The target is a DUF2007 domain-containing protein from Pseudomonadota.

Target sequence: MKIVYRAENIIDANLVKGALEIEGITAFVSGEYLTGAAGELPCWNLVAVMVADHDVERAAPIAGRIDLALREQRAQNDGLAGEALPA

Starting minibinder: QESSIAKIIRKFIKDIKDMINRGDAIDAREIRYYVAIFKRLTKDNDEEARELISELEDLAARLQ

Co-folded model of the target and the binder:
Amino acid sequence: MKIVYRAENIIDANLVKGALEIEGITAFVSGEYLTGAAGELPCWNLVAVMVADHDVERAAPIAGRIDLALREQRAQNDGLAGEALPA
Amino acid sequence: QESSIAKIIRKFIKDIKDMINRGDAIDAREIRYYVAIFKRLTKDNDEEARELISELEDLAARLQ
């Protein structure tokens, strides 16, 4: 299993997982909370999307496309949200 | 026949509605962020997915 996307939250992770499954790639959302280091690892790496090793080459560009869309849209929405017309 | 993106949007809407029913705080701005993402991922001719996106937009509007 290899990580193809590290999500900021479970919602983004499930979105990427769904997109991969659309393409026929089985994907798993994993909380990478490492039990043996429960007090020693930062919480920021708790959610990841994983695929089988042989699916990585197909999955990476799909996950990357979603990641780009998520990041670009957040930046754009902040500008547009402040200027929305009342009517 | 429902597309996979329509399945994703339908699940997302259910999750948002469940959060609202529990009284969880939901930011309309965050919902609109995902609306825009779904629009980028949805083909123009996918009527079911586009209807679901409209439902999600209405949900965000009610939260403002």

All structures and outcomes here are computed predictions, with no measured affinities behind them.

## Variant 1: positions 4 and 38

The binder gets aspartate in place of Ser4, in its first helix, and alanine in place of Phe38, in its second. Ser4 rests against the target's Ile22, and Phe38 against the target's Leu15. The pair is predicted to be very harmful, and no reliable bound arrangement emerges. Alanine removes a large hydrophobic surface, while aspartate brings negative charge near the target's Glu21 and Glu23. Either could be responsible.

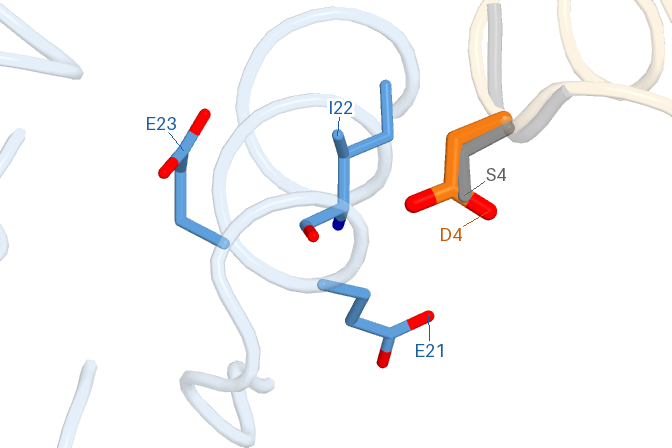
Aspartate in place of Ser4, overlaid on the earlier pose near the target's Glu21, Ile22 and Glu23, with the old side chain gray, the new one orange and target residues blue. In every panel, a dashed line is a polar contact in that particular model; some don't hold up in repeat predictions, and the text doesn't count them.

## Variant 2: positions 29 and 38

This variant has lysine in place of both Arg29, which has no consistent target contact, and Phe38, which meets the target's Leu15. The modelled interaction gets much weaker, leaving the binder's placement uncertain. A charged side chain is probably a poor partner for leucine, although the two edits cannot be separated.

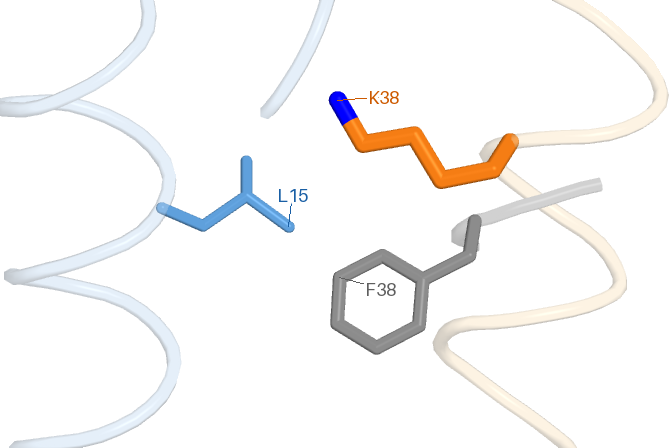
Lysine in place of Phe38, beside the target's Leu15.

## Variant 3: position 11

The edit is arginine in place of Lys11, a first-helix residue with no lasting hold on the target. It is predicted to be highly beneficial, and this becomes the best design so far. Arg11 lies against the target's Gly18 and forms a salt bridge with its Glu21. The charge is unchanged, so the gain likely comes from arginine's longer reach and its flat guanidinium group, well suited to pairing with a carboxylate.

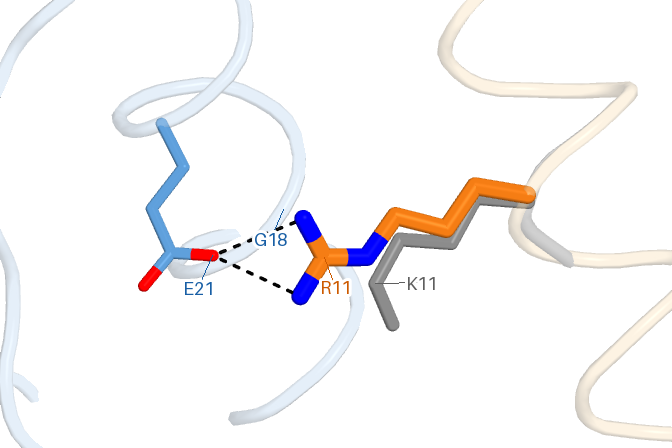
Arginine in place of Lys11 near the target's Gly18 and Glu21, with the old binder overlaid on the new pose.

## Variant 4: position 37

The second helix takes glutamate in place of Ile37, which sits against the target's Ala69, Leu70 and Gln73. The edit is predicted to be strongly deleterious, and the binder can no longer be placed with confidence. Burying a carboxylate against this largely nonpolar patch would probably cost hydration with little in return.

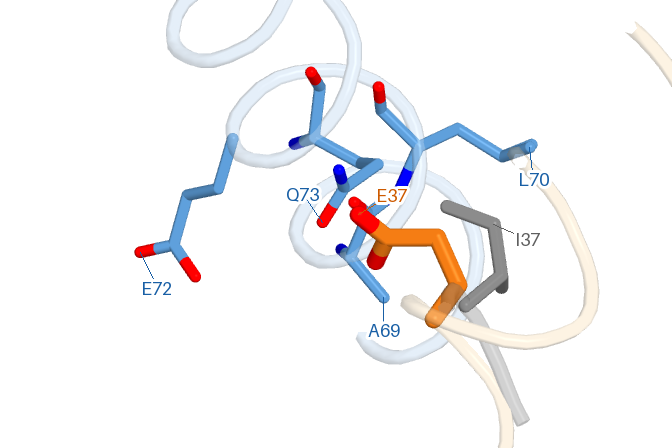
Glutamate in place of Ile37, overlaid on the earlier pose near the target's Ala69, Leu70, Glu72 and Gln73.

## Variant 5: position 38

Here the only edit is leucine in place of Phe38, the binder's aromatic contact with the target's Leu15. The modelled interaction gets far weaker, with no dependable docking. Since leucine is also hydrophobic, the site seems to need the size or flat shape of the ring.

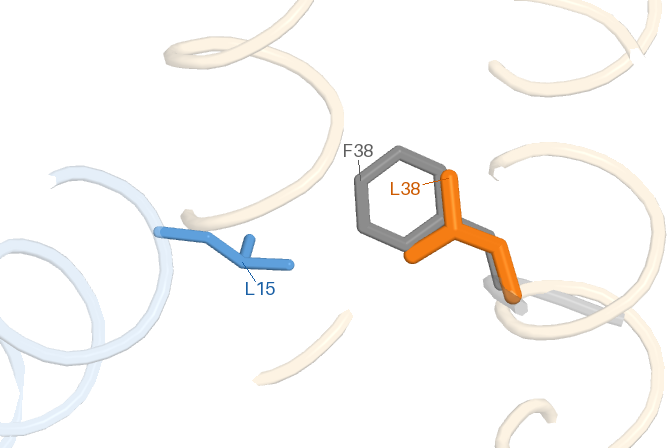
Leucine in place of Phe38, overlaid on the earlier pose beside the target's Leu15.

## Variant 6: position 41

With valine in place of Leu41, the second helix changes where it meets the target's Ala69. This is predicted to be very harmful. Val41 makes no consistent contact, the binder's Ile37 and Arg40 both lose touch with Ala69, and Arg40 stops lying against the target's Gln73. Valine, shorter and branched closer to the backbone, probably fits too poorly to keep its neighbours seated.

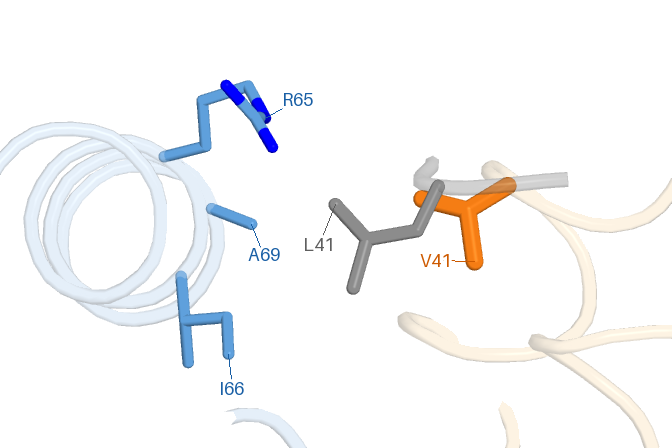
Valine in place of Leu41, near the target's Arg65, Ile66 and Ala69.

## Variant 7: positions 4 and 33

The binder carries proline in place of Ser4 and tryptophan in place of Tyr33. In the best design so far, Ser4 hydrogen-bonds to the target's Glu23, while Tyr33 lies along the target's Leu70, Gln73 and Arg74 and hydrogen-bonds to the Leu70 backbone. Together the edits are predicted to be deleterious. Pro4 only grazes Ile22 and Glu23, and Trp33 keeps Gln73 and Arg74 but trades Leu70 for Asn77. The missing serine hydroxyl or the bulkier ring could account for the decline.

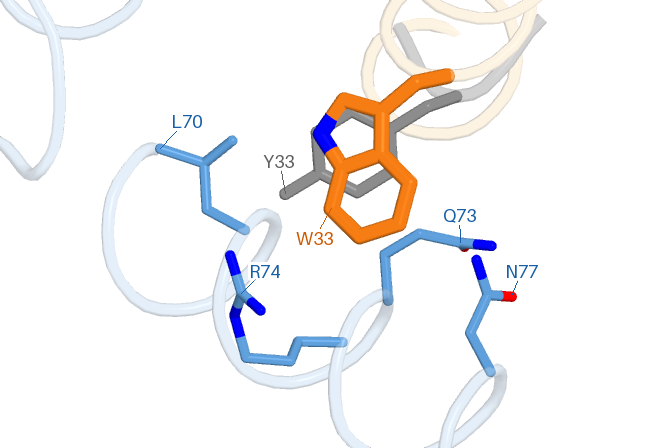
Tryptophan in place of Tyr33, with the target's Leu70, Gln73, Arg74 and Asn77.

## Variant 8: positions 38 and 40

This variant combines leucine in place of Phe38 with lysine in place of Arg40. Phe38 touches the target's Leu15. Arg40 lies across the target's Ala69, Glu72 and Gln73, with a salt bridge to Glu72 and hydrogen bonds to Gln73 and Gln76. The modelled interaction gets much weaker, and the complex has no trustworthy geometry. Leu38 alone already has this effect, so little can be learned about Lys40.

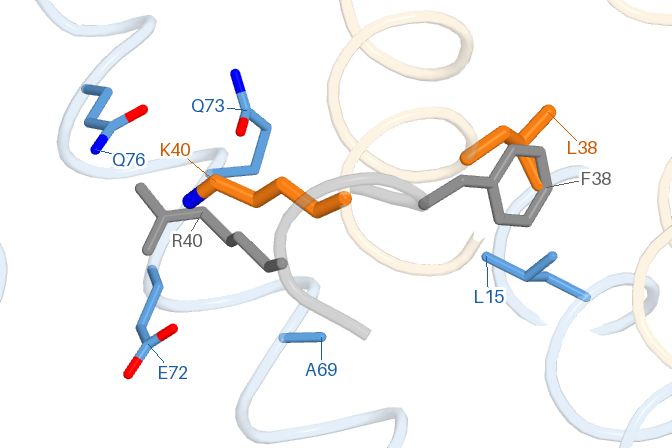
Lysine in place of Arg40 and leucine in place of Phe38, with the target's Leu15, Ala69, Glu72, Gln73 and Gln76.

## Variant 9: position 7

The first helix gets arginine in place of Lys7, which leans on the target's Ile22. The edit is predicted to be severely harmful. Arg7 still leans on Ile22, so the contacts do not explain the drop.

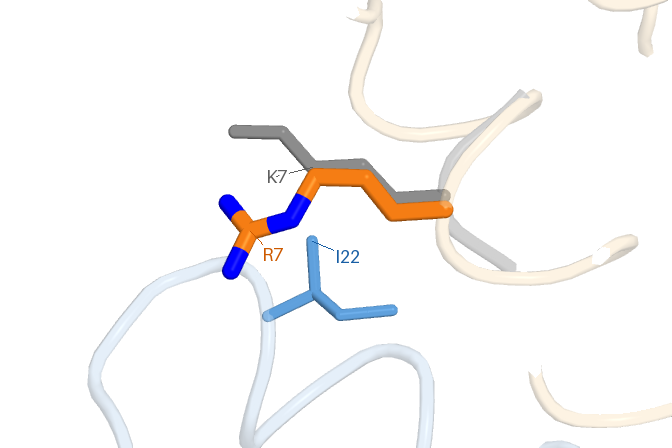
Arginine in place of Lys7, beside the target's Ile22.

## Variant 10: position 11

The edit is alanine in place of Arg11, which covers the target's Gly18 and pairs with its Glu21. It is predicted to be highly deleterious, and the binding mode becomes uncertain. Alanine has neither the reach nor the charge for these contacts, which supports the view that arginine anchors this helix.

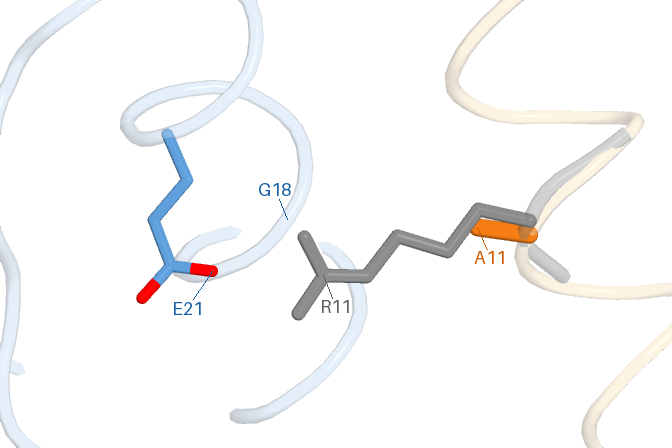
Alanine in place of Arg11, overlaid on the earlier pose near the target's Gly18 and Glu21.

## Variant 11: position 5

Near its N-terminus, the binder takes glutamate in place of Ile5, which has no regular partner on the target. The modelled interaction gets stronger, making this the best design so far, with Arg11 retained. Glu5 forms a salt bridge with the target's Arg65, and this added charge pair is the likely source of the gain.

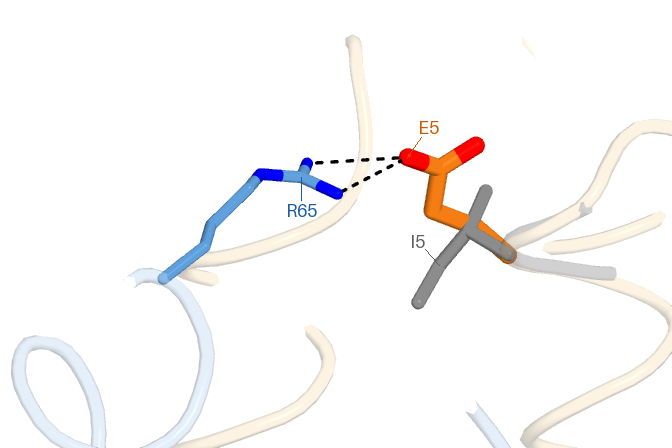
Glutamate in place of Ile5, beside the target's Arg65.

## Variant 12: position 15

This variant has leucine in place of Asp15, a first-helix residue that does not steadily touch the target. The edit is predicted to be harmful. The new leucine only brushes the target's Ile11 and Asn14, perhaps too little burial to repay losing a well-hydrated side chain. The binder's Arg11 gains contact with the target's Ile22 and is no longer close to its like-charged Lys17, but these apparently favorable shifts do not explain the result.

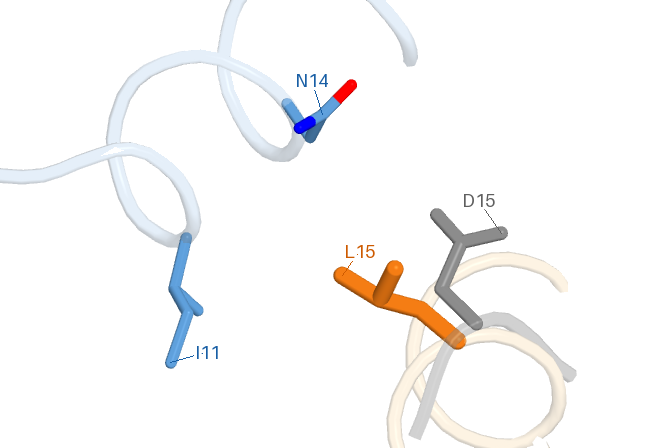
Leucine in place of Asp15, near the target's Ile11 and Asn14.

## Variant 13: position 34

The second helix gets phenylalanine in place of Tyr34, which rests on the target's Ile11 and Leu15 and hydrogen-bonds to its Asp12. The modelled interaction gets far weaker, and no convincing bound position is found. Only the hydroxyl is removed, so its bond to Asp12 is probably central to locating the binder.

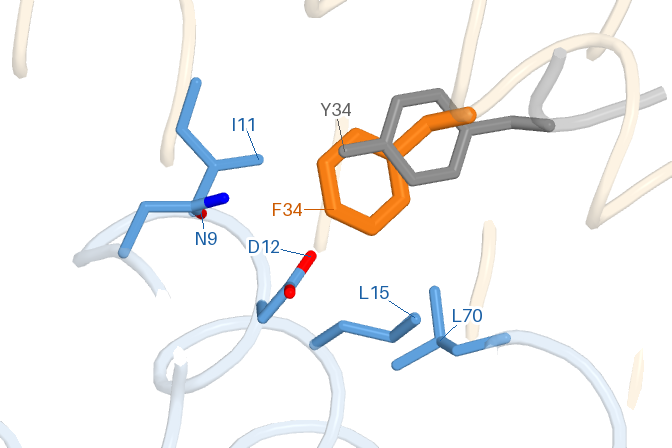
Phenylalanine in place of Tyr34, with the target's Asn9, Ile11, Asp12, Leu15 and Leu70.

## Variant 14: positions 15 and 33

The edits are leucine in place of Asp15 and phenylalanine in place of Tyr33. Asp15 has no consistent target contact, while Tyr33 touches the target's Leu70 and Gln73 and hydrogen-bonds to the Leu70 backbone. The pair is predicted to be helpful, and both edits join the best design so far.

The binder's Leu15 now rests on the target's Asn14, and Phe33 lies along Leu70, Gln73 and Arg74. Arg11 again leaves the vicinity of the target's Lys17. Because the leucine alone is predicted to be harmful, the difference points to Phe33, acting by itself or with the leucine. A plain ring may settle better here without a hydroxyl to accommodate.

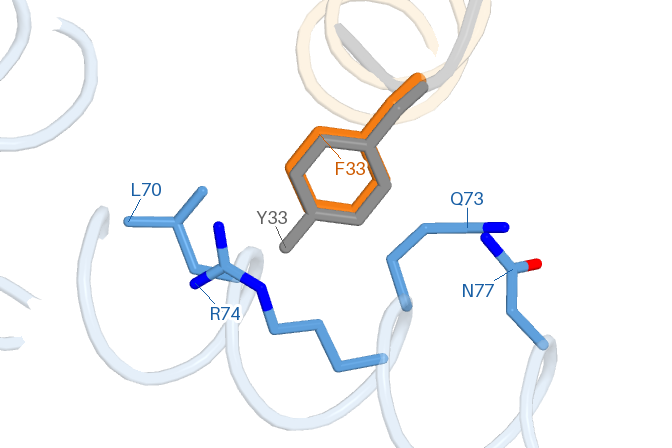
Phenylalanine in place of Tyr33, with the target's Leu70, Gln73, Arg74 and Asn77.

## Variant 15: position 8

The first helix takes leucine in place of Ile8, which sits against the target's Ala19 and Ile22. The edit is predicted to be neutral and is not carried forward. Leu8 keeps those partners and adds the target's Leu15 and Gly18, while the binder's Leu41 picks up the target's Ile66. This patch seems to accept either isomer, and the extra contacts bring no clear gain.

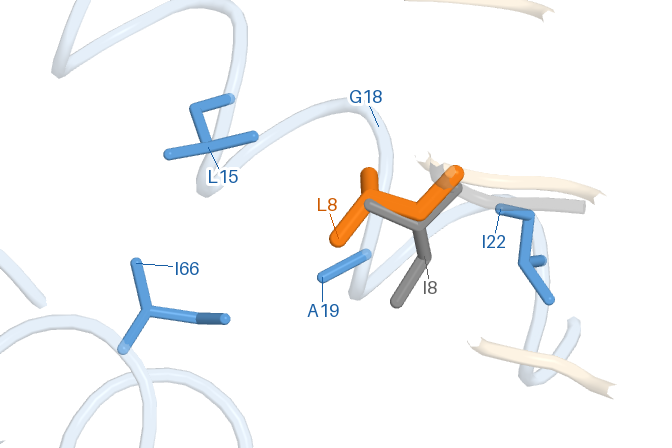
Leucine in place of Ile8, with the target's Leu15, Gly18, Ala19, Ile22 and Ile66.

## Variant 16: position 41

The binder gets methionine in place of Leu41, which touches the target's Arg65 and Ala69 and makes a backbone hydrogen bond to Arg65. The modelled interaction gets weaker. Met41 only skims the target's Ile66. The Glu5 salt bridge to Arg65 disappears, as do the contacts of Ala36 with Gln73 and Arg40 with Ala69. The binder's Leu15 and Tyr34 gain the target's Ile11 and Leu70, respectively, apparently without compensating. As with valine, departing from leucine's shape seems to unsettle the neighbouring contacts.

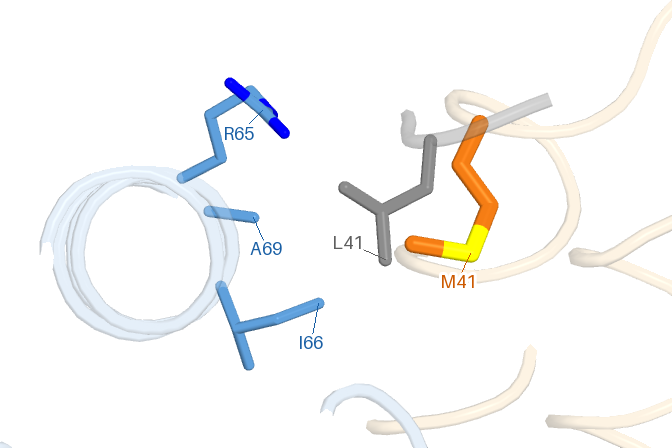
Methionine in place of Leu41, near the target's Arg65, Ile66 and Ala69.

## The best design and what the target favors

The best design overall is variant 14, which carries Glu5, Arg11, Leu15 and Phe33. Its modelled interaction is much stronger than the starting binder's, and its interface is predicted with confidence.

Final sequence: QESSEAKIIRRFIKLIKDMINRGDAIDAREIRFYVAIFKRLTKDNDEEARELISELEDLAARLQ

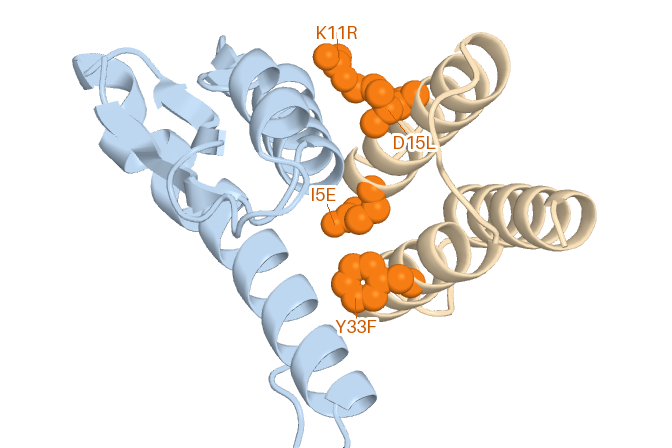
The final complex, with the target pale blue, the binder pale orange and the side chains that differ from the start as orange spheres.

The predictions favor a closely fitted hydrophobic centre. On the binder's second helix, that means phenylalanine at 38 against the target's Leu15, a nonpolar residue such as isoleucine at 37 against Ala69 and Leu70, and leucine at 41. On the first helix, isoleucine or leucine serves at 8. The aromatic positions 33 and 34 differ: 34 needs tyrosine's hydroxyl for the target's Asp12, whereas 33 does well with phenylalanine, at least alongside leucine at 15.

Around this centre, the predictions favor arginine at 11 for the target's Glu21 and glutamate at 5 for its Arg65. Ser4 and Arg40 also make polar contacts, though neither is tested alone. They disfavor a smaller side chain at 38, negative charge at 37, valine or methionine at 41, alanine at 11 and arginine at 7. Even conservative edits can carry a large predicted cost on this target.